# Mutating a nanobody against a Bacteroidota glyoxalase

Target, a glyoxalase from Bacteroidota: MIQPGKSIRTFIGAKNFEESCRFYETLEFQLNHHGKGFAYVSISPEIGFYLQDYYVKSWCENSMVFLEVEDLEAYLEKIISLDLPEKFPGVKVSPIRKDTWGNEFFIHDPAGVLWHIGQFTP

Starting nanobody, numbered sequentially along the chain: QVQLQESGGGSVQAGGSLRLSCVASGSIDDIYDMDWYRQAPGKQRELVAGININGRTDYGDFVKGRFTISRDNAKNTVYLQMDSLKPEDTAVYYCAASEGPGYPFLGKYWGHGTQVTVSS

Co-folded model of the target and the binder:
């Protein structure tokens, strides 16, 4: 029997590391810097990812993350209030898309990484 | 498959300066981090300075602005300019390199070290 995994973390590149750090801090994620353009970004106590000062366009544009949230409409309302596209050139925030499996909206981070923010149908 | 060669070590009086160099060669794909570490007799190896492929740096607390790391990516070379040297800086200085993104904490290549001796 293969041992169950304890966690999984992706590596997200940054075109401009300081800008990406500010972006994720604006989303109220906690950055834990490890020096030389490398940080652990905590979304919650059990969930996070690595942000690195290394950029490959095709890796960023071909990467997607799905973040499940408890209250999608409240989450989007908060995100809209942050005015991310004005603060971060190239960032886009979509309206909620509804589907049979659930609802979601999209955020592109400053490097072009696509975040699905969603909630599954019960 | 990466070989690191340090140079520039030696003896100097307190208050003096030295410049260390480290050249990476071999199967070089993309060297992400290049670092300097040091180890004095009876002490643990400690980070002196590090620099990533984009030139972003980090320094050990004991450096206090006295040392400067830099790199020339075209030559795969990292430098350590050491100024205002103290006897406490006496140690073997090692070059280290990490390959590839996603491995900043894993898989370091190490040089053989160069002795720095600072006399009072």
């Amino acid at each position: 029997m293969i041992q169950p995994g304890k966690s999984i973390r992706t590596f997200i590149g940054a075109k401009n590391f300081e800008e990406s750090c500010r972006f994720y801090e604006t989303l109220e994620f906690q950055l834990n810097h490890h020096g030389k353009g490398f940080a652990y970004v905590s979304i919650s106590p059990e969930i996070g990812f690595y942000l690195q000062d290394y950029y490959v366009k095709s890796w960023c544009e071909n990467s997607m993350v799905f973040l499940e949230v408890e209250d999608l409409e409240a989450y989007l309302e908060k995100i809209i209030s942050l005015d991310l596209p004005e603060k971060f050139p190239g960032v886009k925030v979509s309206p909620i898309r509804k589907d049979t499996w659930g609802n979601e909206f999209f955020i592109h981070d400053p490097a072009g990484v696509l975040w699905h923010i969603g909630q599954f149908t019960p | 498959q990466v070989q690191l060669q340090e140079s520039g070590g030696g003896s100097v009086q307190a208050g003096g300066s030295l410049r260390l160099s480290c050249v990476a060669s071999g199967s070089i794909d993309d060297i992400y981090d290049m670092d300097w570490y040091r180890q004095a007799p009876g002490k643990q190896r400690e980070l002196v300075a590090g620099i990533n492929i984009n030139g972003r740096t980090d320094y050990g607390d004991f450096v206090k602005g006295r040392f400067t790391i830099s790199r020339d990516n075209a030559k795969n070379t990292v430098y350590l300019q050491m100024d205002s040297l103290k006897p406490e800086d006496t140690a073997v200085y090692y070059c280290a390199a990490s390959e590839g993104p996603g491995y900043p904490f894993l898989g370091k290549y190490w040089g053989h070290g160069t002795q720095v001796t600072v006399s009072s």

All structures and binding outcomes described here were predicted by computation, and none was measured in an assay.

## CDR1 and CDR2 near target K36 and D53

Design 1 combined D33Q, N54K and D58T. Binder D33 had formed a salt bridge with target K36, D58 had rested against that lysine, and N54 had hydrogen-bonded to the side chain and backbone of target D53. Predicted affinity decreased sharply, and the parent sequence was kept. No reliable binding mode emerged. Losing the salt bridge and the short asparagine may both have mattered.

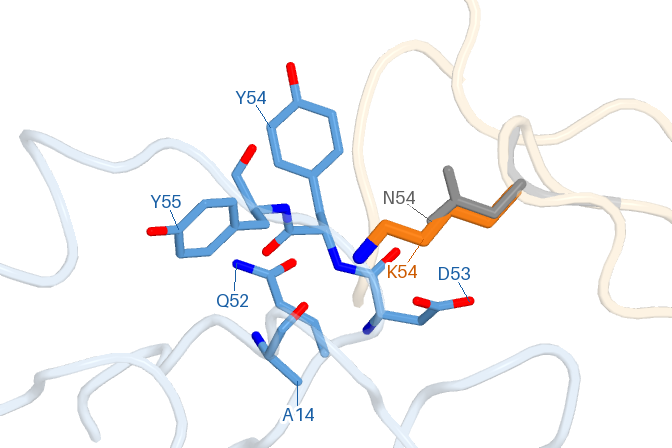
N54K overlaid on the parent pose near target D53 and Y54, with the old side chain gray, the new one orange and target residues blue. Throughout, dashed lines are the polar contacts of just the one model drawn; the text follows the consensus of the predictions, so the two can differ.

Design 2 carried G50D, N54F and R56Y. Binder G50 had only grazed target K36, and N54 had bonded to target D53. R56 had lain against target F17 and K36 while forming salt bridges with E18 and D53. The mutations were predicted to impair binding severely and were dropped. The complex could not be modelled with confidence, plausibly because aromatic rings could not replace the charge and hydrogen bonds that suited this acidic patch.

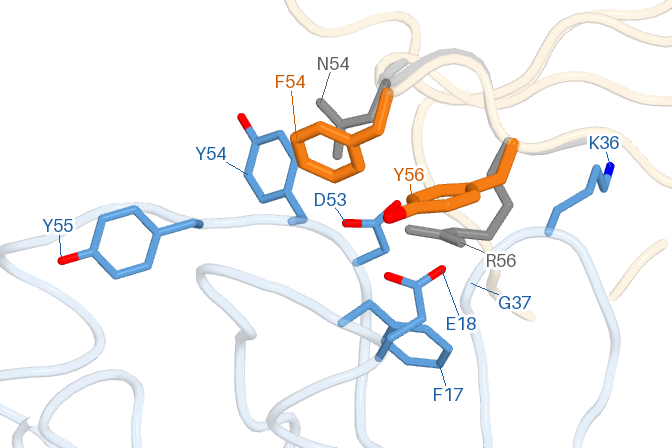
R56Y and N54F overlaid on the parent pose near target F17, E18, K36 and D53.

## CDR2 and CDR3 along target residues 34 to 38

Design 3 introduced D58V and G107P. Binder D58 had leaned on target K36, while G107 had made no lasting contact. Predicted affinity increased, and this became the parent sequence. V58 touched target G35 as well as K36. Binder P104 gained a backbone hydrogen bond to that lysine, F105 settled against it, and the positive K108 was no longer close to it. Valine may have suited the lysine's hydrocarbon stem, and proline may have reshaped CDR3, but their effects were not separated.

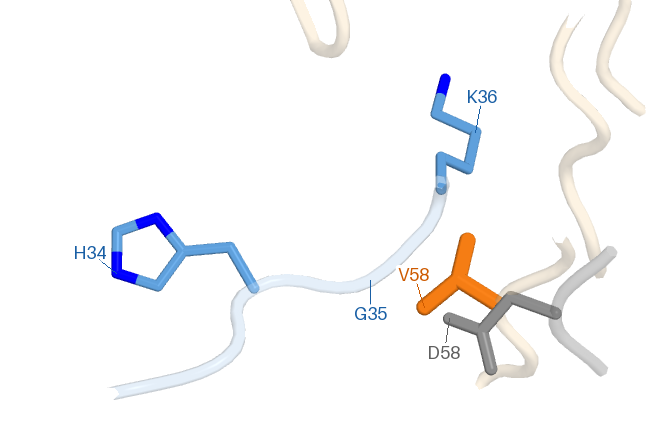
D58V beside target H34, G35 and K36.

Design 4 made G100R and L106A, at binder positions that had not consistently touched the target. The pair was predicted to impair binding and was set aside. Neither new residue engaged the target. Binder Y103 reached target H34, but P101 left target Y54, and the backbone hydrogen bonds from G102 to target Q52 and from P104 to target K36 disappeared. This suggested that CDR3 had shifted out of place.

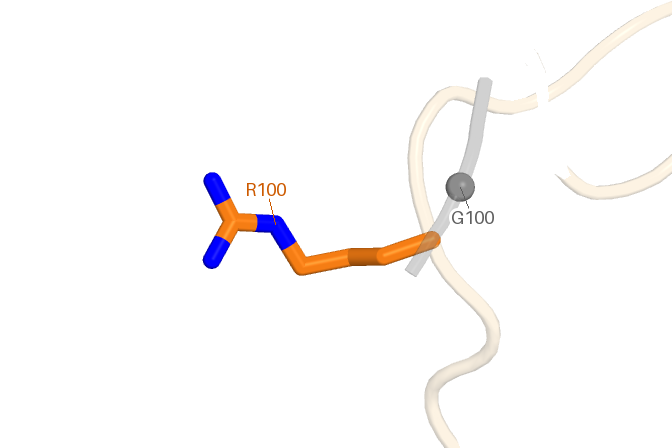
G100R, with no target residue close enough to be drawn.

Design 5 combined I28T, Y32S and G100R. Binder Y32 had hydrogen-bonded to the backbone of target D53 and rested on target Y54, whereas I28 and G100 had lacked stable contacts. Binding was predicted to improve, so all three entered the parent sequence. T28 and S32 stayed clear of the target, but R100 now hydrogen-bonded to the backbone of target K36 and G37 and lay against Y54. Binder P104 also pressed against target K36, while D33 fitted it less snugly. Since arginine had not engaged in design 4, shrinking Y32 may have opened room for it.

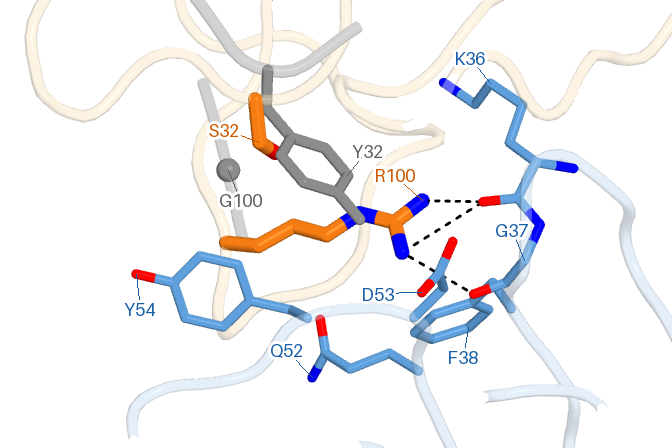
G100R and Y32S near target K36, G37, D53 and Y54.

Design 6 carried V58A, Y103F and P104D. Binder V58 had touched target G35 and K36, and Y103 had touched target F11 and F38. P104 had sat against target K36 and F38, with a backbone hydrogen bond to K36. Predicted affinity fell steeply, leaving the parent unchanged. A58 kept the valine's partners and F103 met target H34 and F38, but D104 detached. Binder R56 gained target G37, while R100 lost its bonds to target K36 and G37 and its packing against Y54. Putting a charge in place of proline beside an aromatic ring was the likeliest cause.

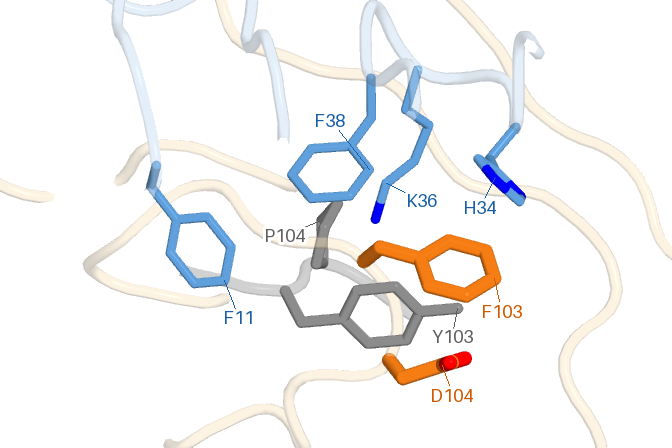
Y103F and P104D near target F11, H34, K36 and F38.

Design 7 made N54H, T57H and Y103R. Binder N54 had bonded to target D53, T57 had shared a backbone-to-backbone hydrogen bond with target K36, and Y103 had rested on target F11 and F38. A large loss of affinity was predicted, and the mutations were discarded. With no dependable pose, the cause stayed uncertain. The histidines may have crowded CDR2, and arginine may have matched the phenylalanines poorly.

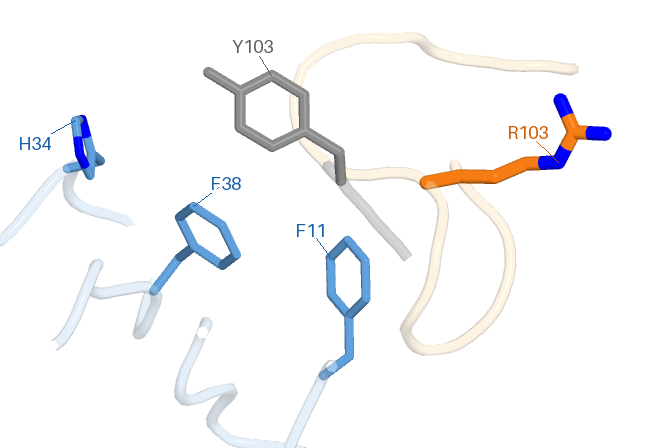
Y103R near target F11, H34 and F38.

Design 8 introduced V58D, S98D and F105L. Binder V58 had contacted target G35 and K36, F105 had covered target H34, K36 and F38, and S98 had had no regular partner. These changes were predicted to impair binding greatly and were not retained. The binder could not be placed reliably. Extra acids near a lysine were evidently no guarantee of a fit, and leucine may have lacked the ring's broad surface.

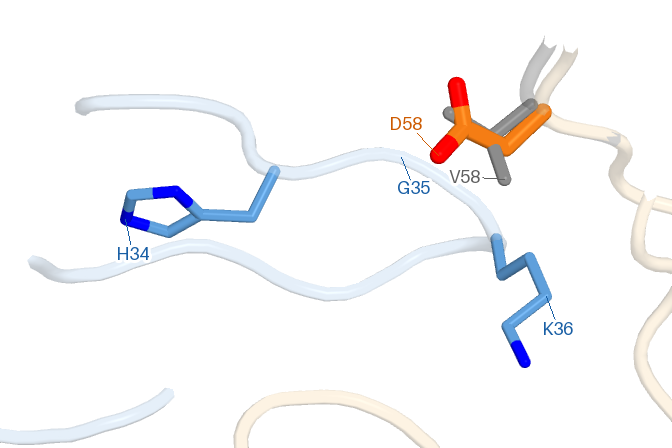
V58D beside target H34, G35 and K36.

## The rim of the site and the CDR3 tip

Design 9 combined I53K, S98G and L106A, none at a binder position in persistent contact with the target. Predicted affinity rose, and the design became the parent sequence. The new residues also stayed off the target. Binder R56 gained contact with target G37, while Y103 lost target F11 and F105 lost target F38. These contacts did not explain the gain. L106A had also appeared in design 4, so its own effect remained unclear.

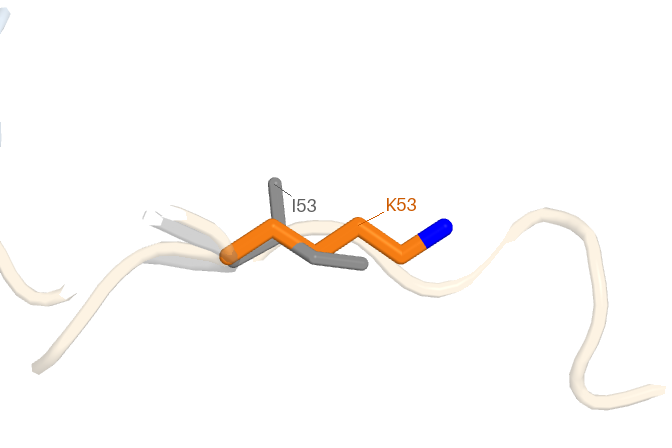
I53K, with no target residue near enough to be shown.

Design 10 carried P101D and Y103S. Binder P101 had nestled against target Y54 and W59, and Y103 against target F38. Predicted affinity decreased heavily, and the parent was kept. Neither replacement held the target. New contacts formed from binder D33, P104 and F105 to target K36, F11 and Y50, respectively. However, binder T57 and R100 lost their hydrogen bonds to the target K36 backbone, and R56 left target G37. Small polar side chains probably suited these aromatic surfaces poorly.

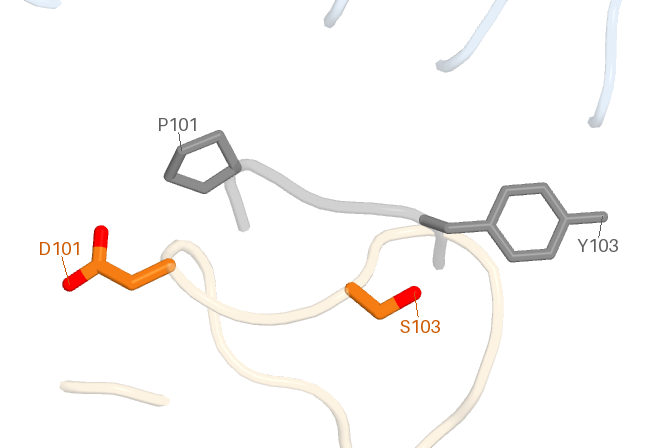
P101D and Y103S, with the parent binder overlaid on the new pose and no target residue close enough to be drawn.

Design 11 made R100I, P101L and F105S. Binder R100 had bonded to target K36, G37 and Y54, P101 had touched target Y54 and W59, and F105 had lain against target H34 and K36. The set was predicted to impair binding severely and was abandoned. No trustworthy complex resulted. Isoleucine could not supply arginine's side-chain hydrogen bonds, and the other mutations removed rings that probably helped seat the loop.

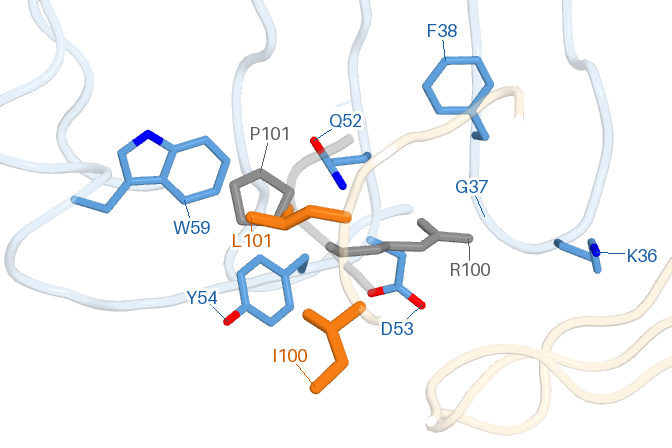
R100I and P101L near target K36, G37, Y54 and W59.

Design 12 introduced N52V, P101V and G102A. Binder N52 had hydrogen-bonded to target D53 and the K36 backbone. P101 had rested on target Y54 and W59, and the G102 backbone had bonded to target Q52. Predicted affinity dropped far below that of the parent, which stayed in place. The binding mode was unresolved. V52 had no polar side chain to offer, and the turn may have needed the backbone angles of proline and glycine.

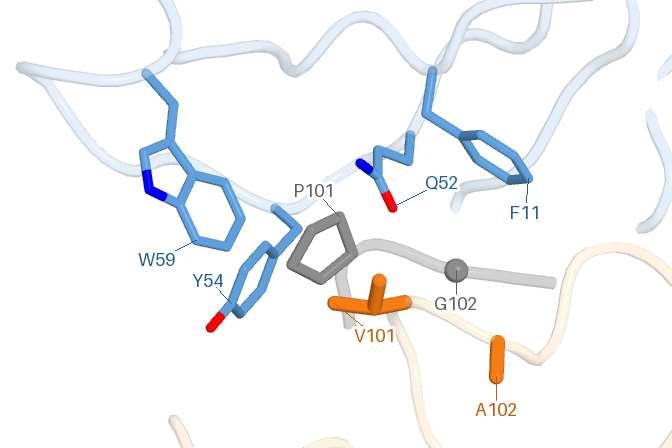
P101V and G102A near target Q52, Y54 and W59.

Design 13 combined G102P, Y103F and P104V. Binder G102 and P104 had made backbone hydrogen bonds to target Q52 and K36, respectively, and both Y103 and P104 had touched target F38. Binding was predicted to be greatly impaired, so none was carried forward. No credible pose was found. Exchanging glycine for proline while removing another proline may have distorted the turn.

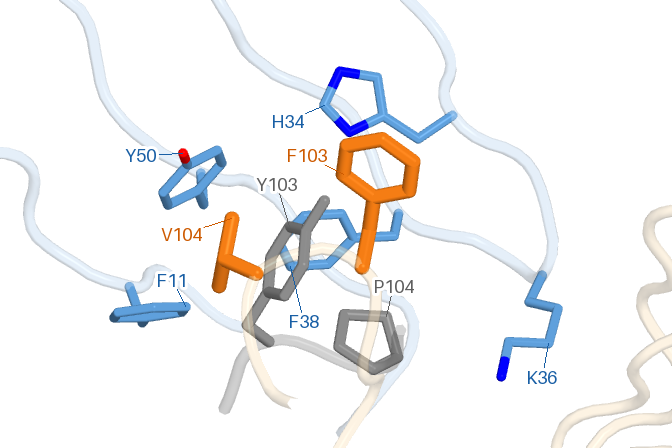
Y103F and P104V overlaid on the parent pose near target F11, K36 and F38.

## Side chains facing target K36 and D53

Design 14 carried D35S and N54Y. Binder D35 had formed a salt bridge with target K36, and N54 had bonded to target D53. Predicted affinity decreased sharply, and the parent sequence stood. The modelled placement was unreliable. Serine removed a countercharge for the lysine, and tyrosine, like the other larger residues tried at binder position 54, may have fitted poorly.

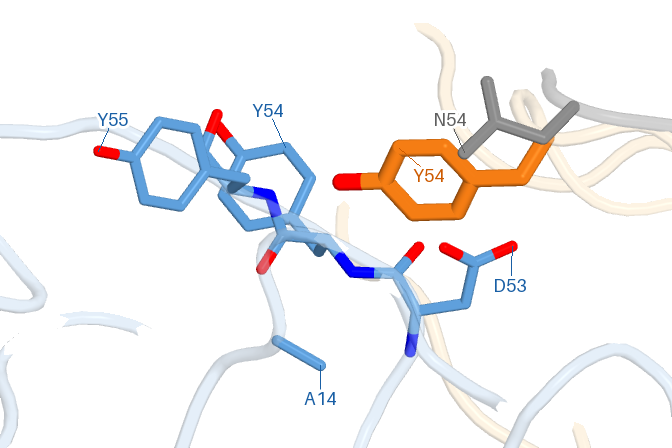
N54Y overlaid on the parent pose near target D53, Y54 and Y55.

Design 15 made V58D and P104I. Binder V58 had sat against target G35 and K36, while P104 had touched target K36 and F38 and bonded to K36 through its backbone. The pair was predicted to impair binding greatly and was rejected. No convincing complex was obtained. The starting nanobody had accommodated D58, so suspicion fell more on losing the proline, although neither mutation was tested alone.

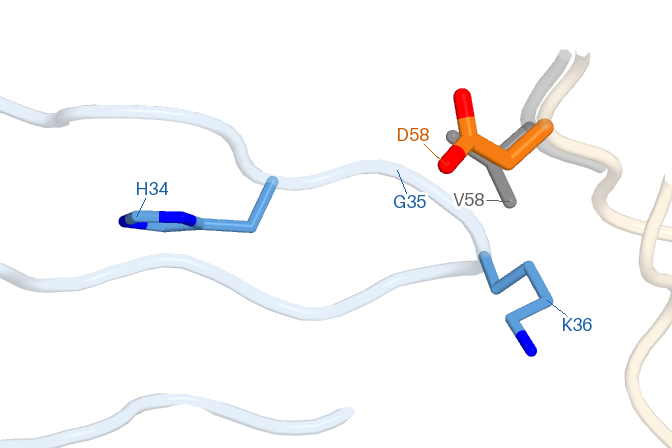
V58D next to target H34, G35 and K36.

## What the target asks of a binder

Design 9 was the best overall, carrying I28T, Y32S, I53K, D58V, S98G, G100R, L106A and G107P. Its predicted affinity was far above that of the start, and its interface was modelled with moderate confidence.

Final sequence: QVQLQESGGGSVQAGGSLRLSCVASGSTDDISDMDWYRQAPGKQRELVAGINKNGRTVYGDFVKGRFTISRDNAKNTVYLQMDSLKPEDTAVYYCAAGERPGYPFAPKYWGHGTQVTVSS

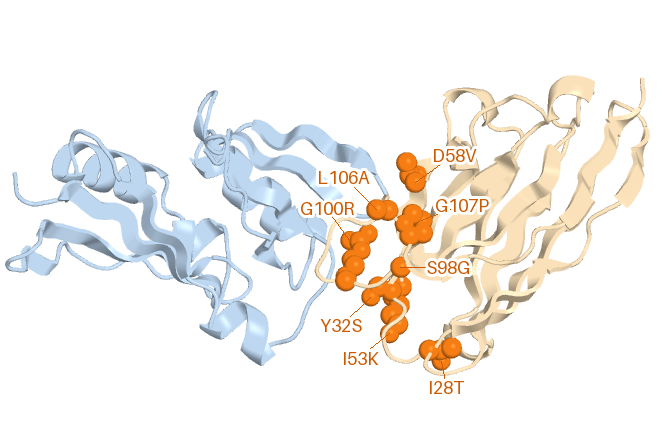
The final complex, with the target pale blue, the binder pale orange and side chains that differ from the start as orange spheres.

The predictions favored surrounding target K36. Binder D33 and D35 supplied negative charge, V58, P104 and F105 supplied nonpolar surface, and N52, T57, R100 and P104 supplied hydrogen bonds. At target D53 and E18, they favored short polar donors at binder positions 52 and 54 and arginine at 56. A long donor at binder position 100 reached the target backbone when accompanied by T28 and the small S32.

Against target Y54, W59, F38 and H34, the predictions favored the binder's P101, G102, Y103, P104 and F105 turn, with its rings intact and glycine bonding to target Q52. They disfavored designs that enlarged binder N54, neutralized D33 or D35, returned aspartate to position 58, or replaced the turn's prolines or glycine. Every design changed several residues, so these preferences were inferred from combinations.